# Reshaping a minibinder against a deazaflavin-dependent oxidoreductase

The target surface covered by the binder combined aromatic side chains, a glycine-containing loop with exposed backbone, and flanking arginines. It belonged to a nitroreductase family deazaflavin-dependent oxidoreductase from the Terrabacteria group.

Target sequence: MFERLADRDFAYLTTTGRRTGKEHRIEIWFAVRDGRVYMLSGGGDRADWVRNLRKTPRVRLRIGTQTASAKARVLRAGTKEDELARQLLDGKYQGWHQGRRLSGWARNALPVAIELG

Starting binder, 71 residues: MKEKMKKVMKIYSKMSEKEFIQFAKEKYGLSDQQVAMLNFMLQFAESLKEKEFAIKQFLMENNLDVDVLLQ

Modelled complex:
Amino acid sequence: MFERLADRDFAYLTTTGRRTGKEHRIEIWFAVRDGRVYMLSGGGDRADWVRNLRKTPRVRLRIGTQTASAKARVLRAGTKEDELARQLLDGKYQGWHQGRRLSGWARNALPVAIELG
Amino acid sequence: MKEKMKKVMKIYSKMSEKEFIQFAKEKYGLSDQQVAMLNFMLQFAESLKEKEFAIKQFLMENNLDVDVLLQ
């Protein structure tokens, strides 16, 4: 679904407020691979959207005019998917390519995967 | 947004990083959590370009309008 929109600059992610139950929407950078959407949180567990999705993993994702319900998960450090997410985001937004060191952003951020359905 | 971020970085360069965080706190009415987040993101940025990227992402992650910093 979102593969055709992979070149868009921003996604809009709606999470459920962990204390209020109210919707919180952010604009954020994203990458798409194999039917999954990846994001990096610069704030990590300090960011409201990350704290919200850890409590309520069901999120809503919009890219362009396409909106879908999805499940979010924080990626575990050291896994192949964790490294892939960092590489995809750094490649798309910082020009990273194989053989280069990831930017400080991509190395120190918290990656999140979003699966449609 | 690129041209606006250049202006933000001119402001950033005129003060210490601590002063910039306080400036942003006052302009946006940031919560203590948001202040801690900005400080966290900036401490891991290793160059002026990375500082700019960190500030841009902070604004995005908190749904904050860059124009507020520029008024």

The binder lay against this surface mainly through helices 3 and 4 and the loop between them. Each round made replacements in the best design so far, called the reference. All structures and binding effects described here were computed, and none was measured.

## Round 1: M60V and E61Q

When M60V and E61Q were applied, predicted binding went down sharply. On binder helix 4, M60 had rested against target F10, E27, I28 and W29, while E61 had hydrogen-bonded to target S41, W49 and the backbone of G42 and G43. The variant could not be placed reliably, and neither replacement could be blamed alone. The starting design remained the reference.

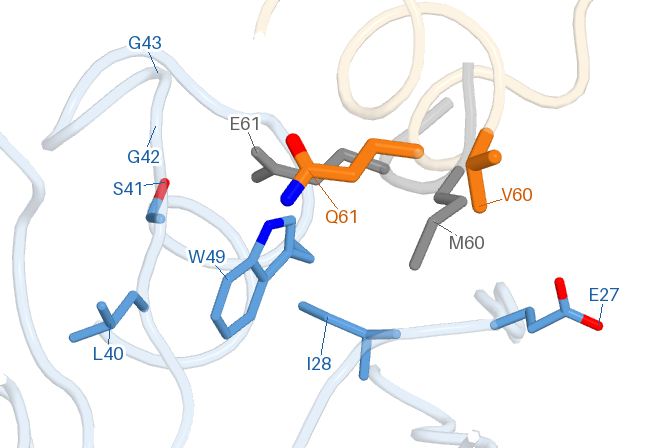
E61Q and M60V near target E27, I28, S41 and W49, with old side chains gray, new ones orange and target residues blue. Each close-up shows one of several predicted models, with close polar atoms joined by dashes; a bond that most other predictions lack is treated as absent in the text.

## Round 2: Q33N and E50D

Introducing Q33N and E50D gave an improvement in predicted binding. On helix 3, Q33 had only grazed target R46 and R51, whereas the shorter N33 hydrogen-bonded to the R46 backbone. On helix 4, D50 lost the bond from E50 to the target G104 backbone and just brushed Q94. The new N33 bond was a plausible cause, though it was not isolated. Both replacements were carried forward.

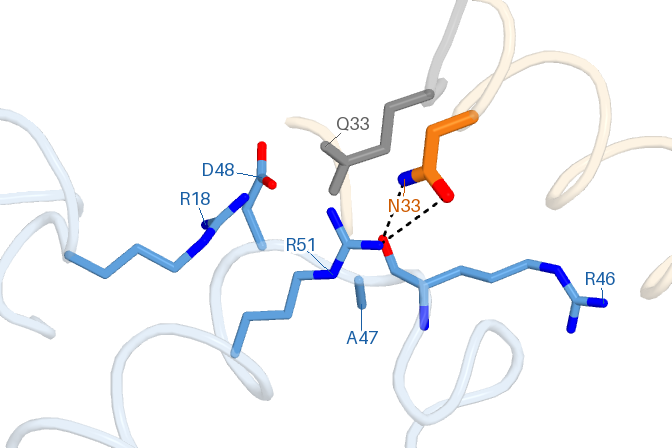
Q33N beside target R46, A47 and R51.

## Round 3: M41Q and K51V

M41Q and K51V left the modelled hold on the target tighter than the reference's. On helix 3, Q41 kept the methionine's contact with target G42 but lost G43, while position 51 had no lasting contact before or after. Elsewhere, binder E46 gained a salt bridge to target R101, and binder K49 and D50 settled against target Q94 and G104 respectively, although binder Q57 left target W29. The benefit may therefore have been indirect. Both replacements were kept.

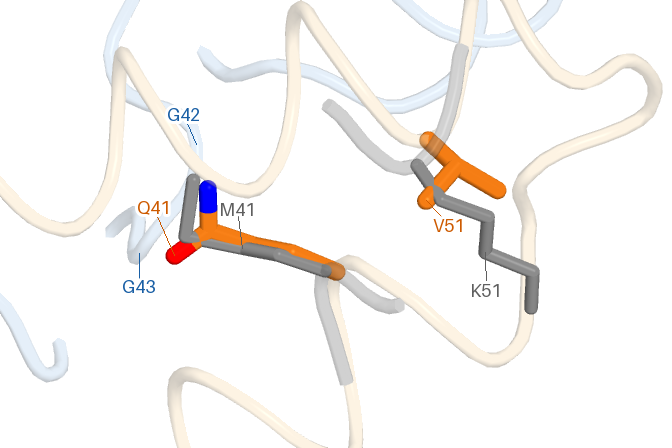
M41Q and K51V with target G42 and G43.

## Round 4: E46D and D50Q

With E46D and D50Q introduced, we saw roughly steady predicted binding. The shorter D46 lost the binder loop's salt bridges to target R101 and R107, and Q50 traded a hydrogen bond to the target G104 backbone for one to Q94. Either the bridges were dispensable or new contacts, including binder F44 against target G104, compensated. The reference stood.

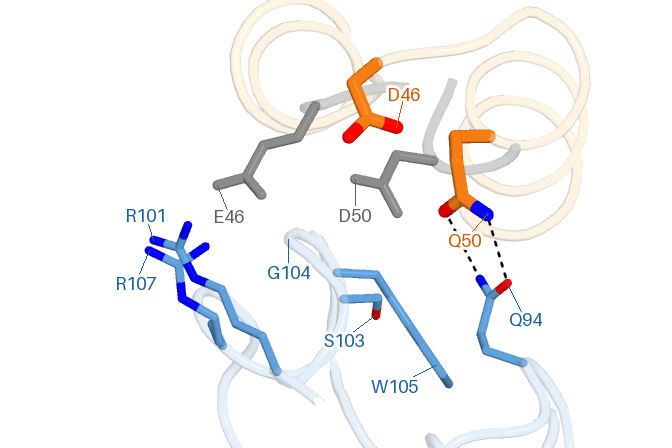
D50Q and E46D near target Q94, R101, G104 and R107.

## Round 5: K56L and M60V

Once K56L and M60V were applied, computed binding fell steeply. Binder K56 and M60 had both leaned on target F10 and W29, and no trustworthy arrangement emerged without them. M60V was shared with round 1, suggesting that a short, branched valine could not match methionine's reach across this aromatic patch. Neither replacement was kept.

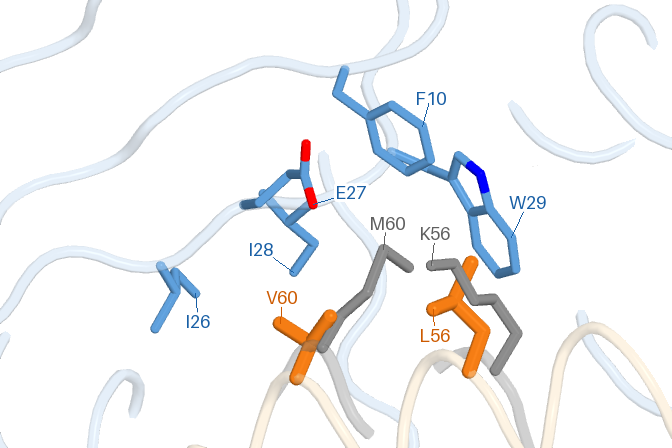
M60V and K56L by target F10, E27, I28 and W29.

## Round 6: E46L and E61H

Introducing E46L and E61H brought a large decline in predicted binding, with no dependable model of the complex. Leucine could not form the salt bridges of binder E46, but their loss had been tolerated in round 4. That pointed toward E61H, whose ring probably could not reproduce the carboxylate's bonds around target S41, G42, G43 and W49. The pair was dropped.

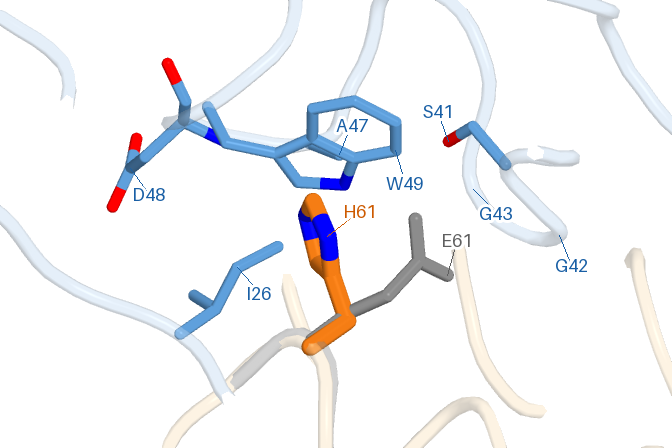
E61H laid onto the earlier design's pose, near target S41, G42, G43 and W49.

## Round 7: F40I and N63F

F40I and N63F left the predicted hold far looser, and the reference was retained. Binder position 40 only skimmed the target in either form. Just past helix 4, F63 exchanged the asparagine's bond to the target R25 backbone for packing against H24, I26, D48 and W49. Across the interface, binder K49 and D50 lost target Q94 and G104. The bulky ring may have shifted the binder, though an effect of I40 could not be excluded.

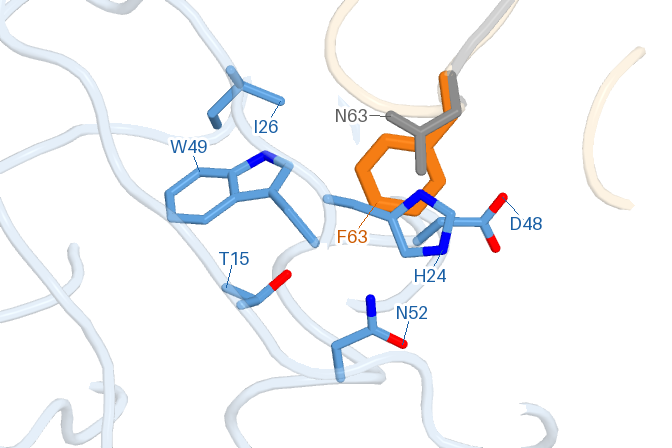
N63F near target H24, I26, D48 and W49, with the old binder laid onto the new pose.

## Round 8: E46R and Q57N

With E46R and Q57N in place, we saw looser predicted binding. The binder's new arginine put positive charge beside target R101 and R107, probably turning attraction into repulsion. On helix 4, N57 kept a bond to the target G42 backbone but no longer reached L40 or W105. Either change could have contributed, and neither was adopted.

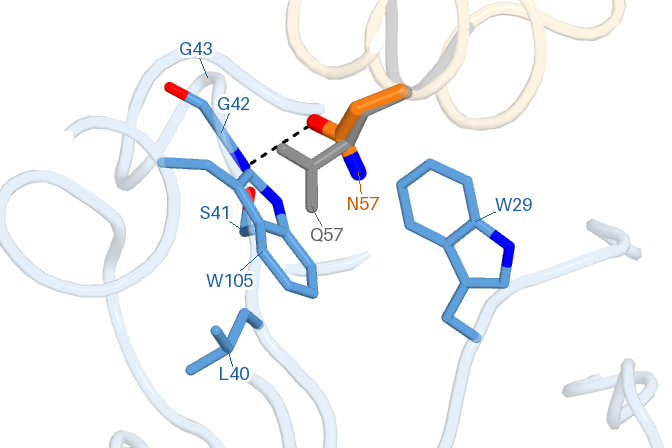
Q57N among target W29, L40, G42 and W105.

## Round 9: M37N and E46Y

When M37N and E46Y were applied, modelled binding went down. On helix 3, M37 had lain across target G43, R46 and A47, whereas the smaller, polar N37 met only R46. Binder Y46 scarcely reached target R107, and binder D50 lost target G104. New contacts along helix 3 apparently did not repay these losses, so the reference stood.

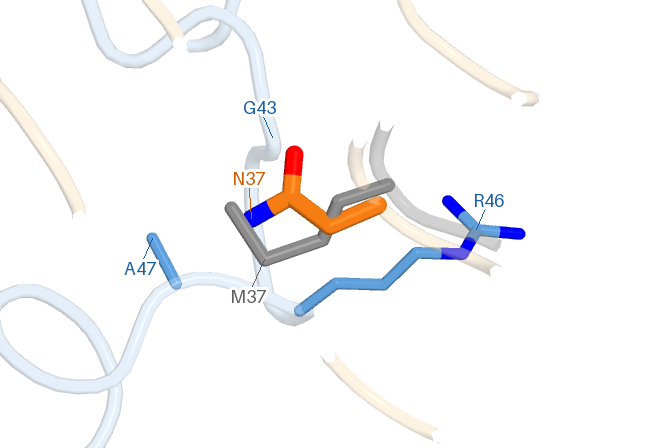
M37N beside target G43, R46 and A47.

## Round 10: Q57S and N63R

Introducing Q57S and N63R produced no clear shift in predicted binding. The small S57 lost the glutamine's hydrogen bonds and made only glancing contact with target W29, G42 and W105. Binder R63 gave up the target R25 backbone and lay against H24 and I26. That packing may have offset the losses, or the lost bonds mattered little. The pair was not kept.

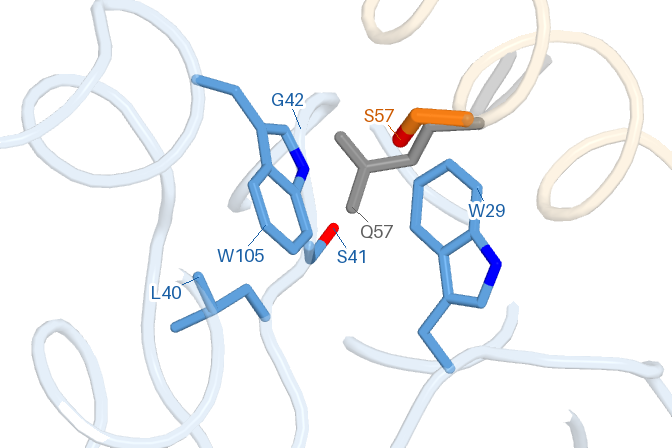
Q57S near target W29, L40, G42 and W105.

## Round 11: F44S and F53M

F44S and F53M left the computed hold tighter than the reference's. On helix 3, S44 stayed against target N108 and added a backbone hydrogen bond to it. On helix 4, M53 retained target W29, Q94 and W105 but lost Y93, while binder Q57 regained target W29 and lost its bond to G42. A flexible methionine may have fitted the tryptophans better than a rigid ring, but the gain belonged to the pair. Both entered the reference.

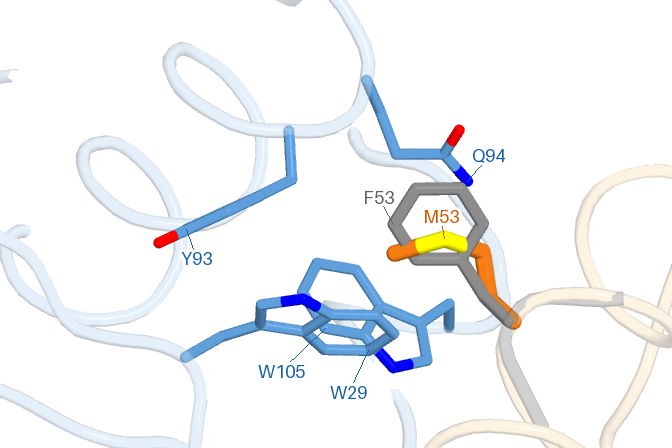
F53M among target W29, Y93, Q94 and W105.

## Round 12: M37E and N63G

With M37E and N63G introduced, we saw weaker predicted binding. Binder E37 touched target R46 and bonded to the A47 backbone but lost the packing against G43 and A47. Binder G63 made no persistent contact. As in round 9, a polar group seemed a poor substitute for M37, although glycine's flexibility may also have cost something. Both were discarded.

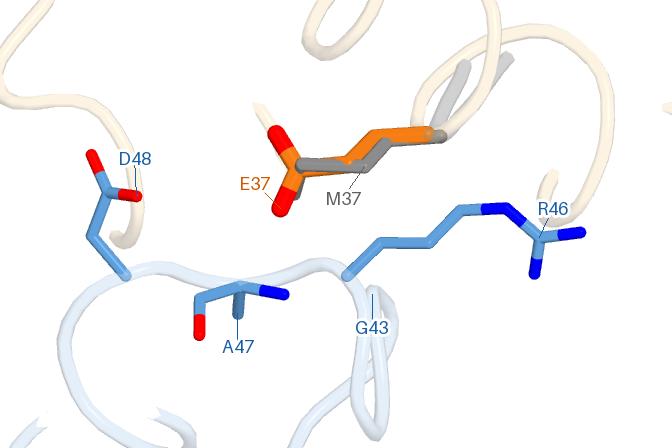
M37E beside target G43, R46, A47 and D48.

## Round 13: A36L and E61R

When A36L and E61R were applied, predicted binding dropped sharply, and the binder's placement became uncertain. Binder A36 had sat against target R46, where leucine might have been crowded. E61R put a long cation where a carboxylate had accepted hydrogen bonds, a likelier cause given rounds 1 and 6. The reference was unchanged.

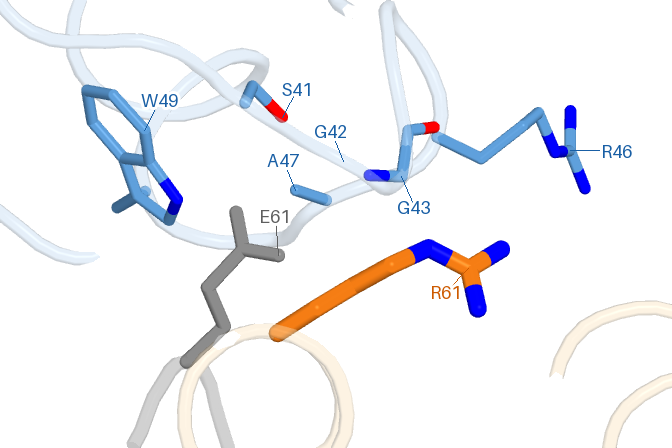
E61R near target S41, G42, G43 and W49.

## Round 14: K56R and Q57L

Introducing K56R and Q57L gave about the same computed binding. Binder R56 rested on target W29 as lysine had. L57 lost the hydrogen bonds to target L40 and W105, but kept the packing against W29, G42 and W105 and added I28. Nonpolar contact seemed able to stand in for polar bonds here. Neither replacement was carried forward.

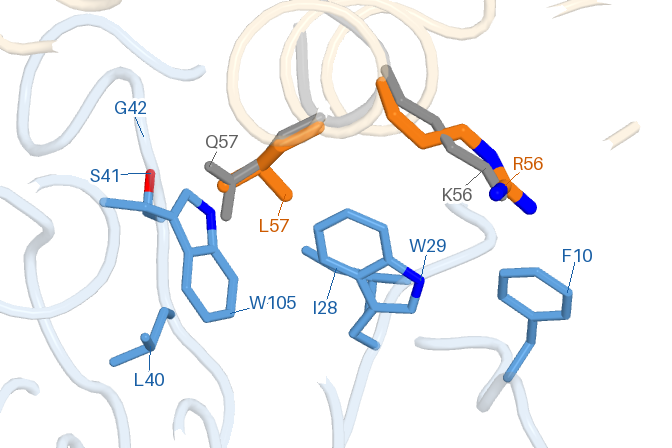
Q57L and K56R by target I28, W29, G42 and W105.

## Round 15: Q41L and M60E

Q41L and M60E left the expected hold much looser, with no credible bound arrangement. Binder Q41 had touched target G42, and its position had accommodated a nonpolar methionine earlier. Suspicion thus fell on M60E, since burying a charge against target F10 and W29, beside acidic E27, should be costly. The pair was rejected.

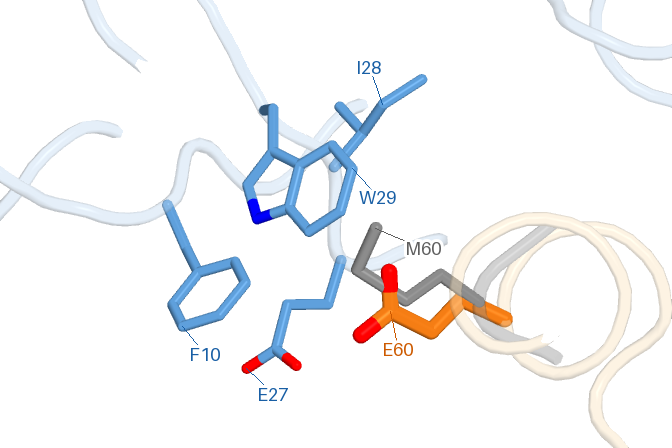
M60E near target F10, E27, I28 and W29.

## Round 16: E46W and M60V

With E46W and M60V in place, we saw far looser predicted binding and no reliable contacts to inspect. Tryptophan removed the charge that had paired with target R101 and R107. Valine had now accompanied a large loss with three different partners, which implicated it without isolating it. Neither was kept.

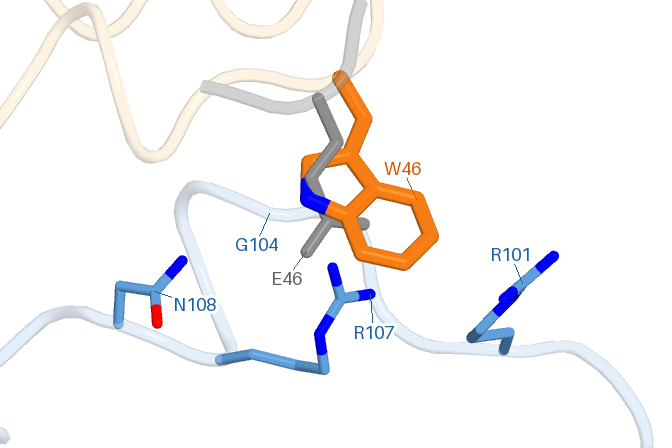
E46W beside target R101, G104, R107 and N108.

## The final design

The best design came from round 11 and carried Q33N, M41Q, F44S, E50D, K51V and F53M. Its predicted binding was far better than the starting design's, and its interface was modelled with confidence.

Final sequence: MKEKMKKVMKIYSKMSEKEFIQFAKEKYGLSDNQVAMLNFQLQSAESLKDVEMAIKQFLMENNLDVDVLLQ

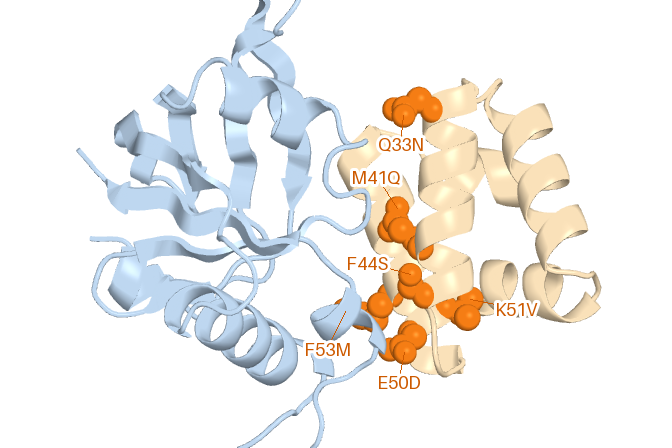
The whole final complex, with the target pale blue, the binder pale orange and side chains that differ from the start as orange spheres.

## What this target wants from a binder

Because replacements came in pairs, preferences at single positions remained inferences. The predictions most strongly favored two residues on binder helix 4: a long, flexible, nonpolar M60 against target F10 and W29, and an E61 carboxylate bonding to target S41, W49 and the G42–G43 backbone.

They also favored M37 across target G43, R46 and A47, a short amide at binder 33 for the R46 backbone, and the pairing of a small S44 by target N108 with M53 against target W29 and W105. Acidic residues at binder 46 and 50 suited the target stretch from R101 to R107. Binder 57 was more permissive, with serine or leucine appearing at no net cost.

The predictions disfavored designs with valine or glutamate at binder 60, glutamine, histidine or arginine at 61, polar residues at 37, positive or bulky nonpolar residues at 46, and phenylalanine or glycine at 63.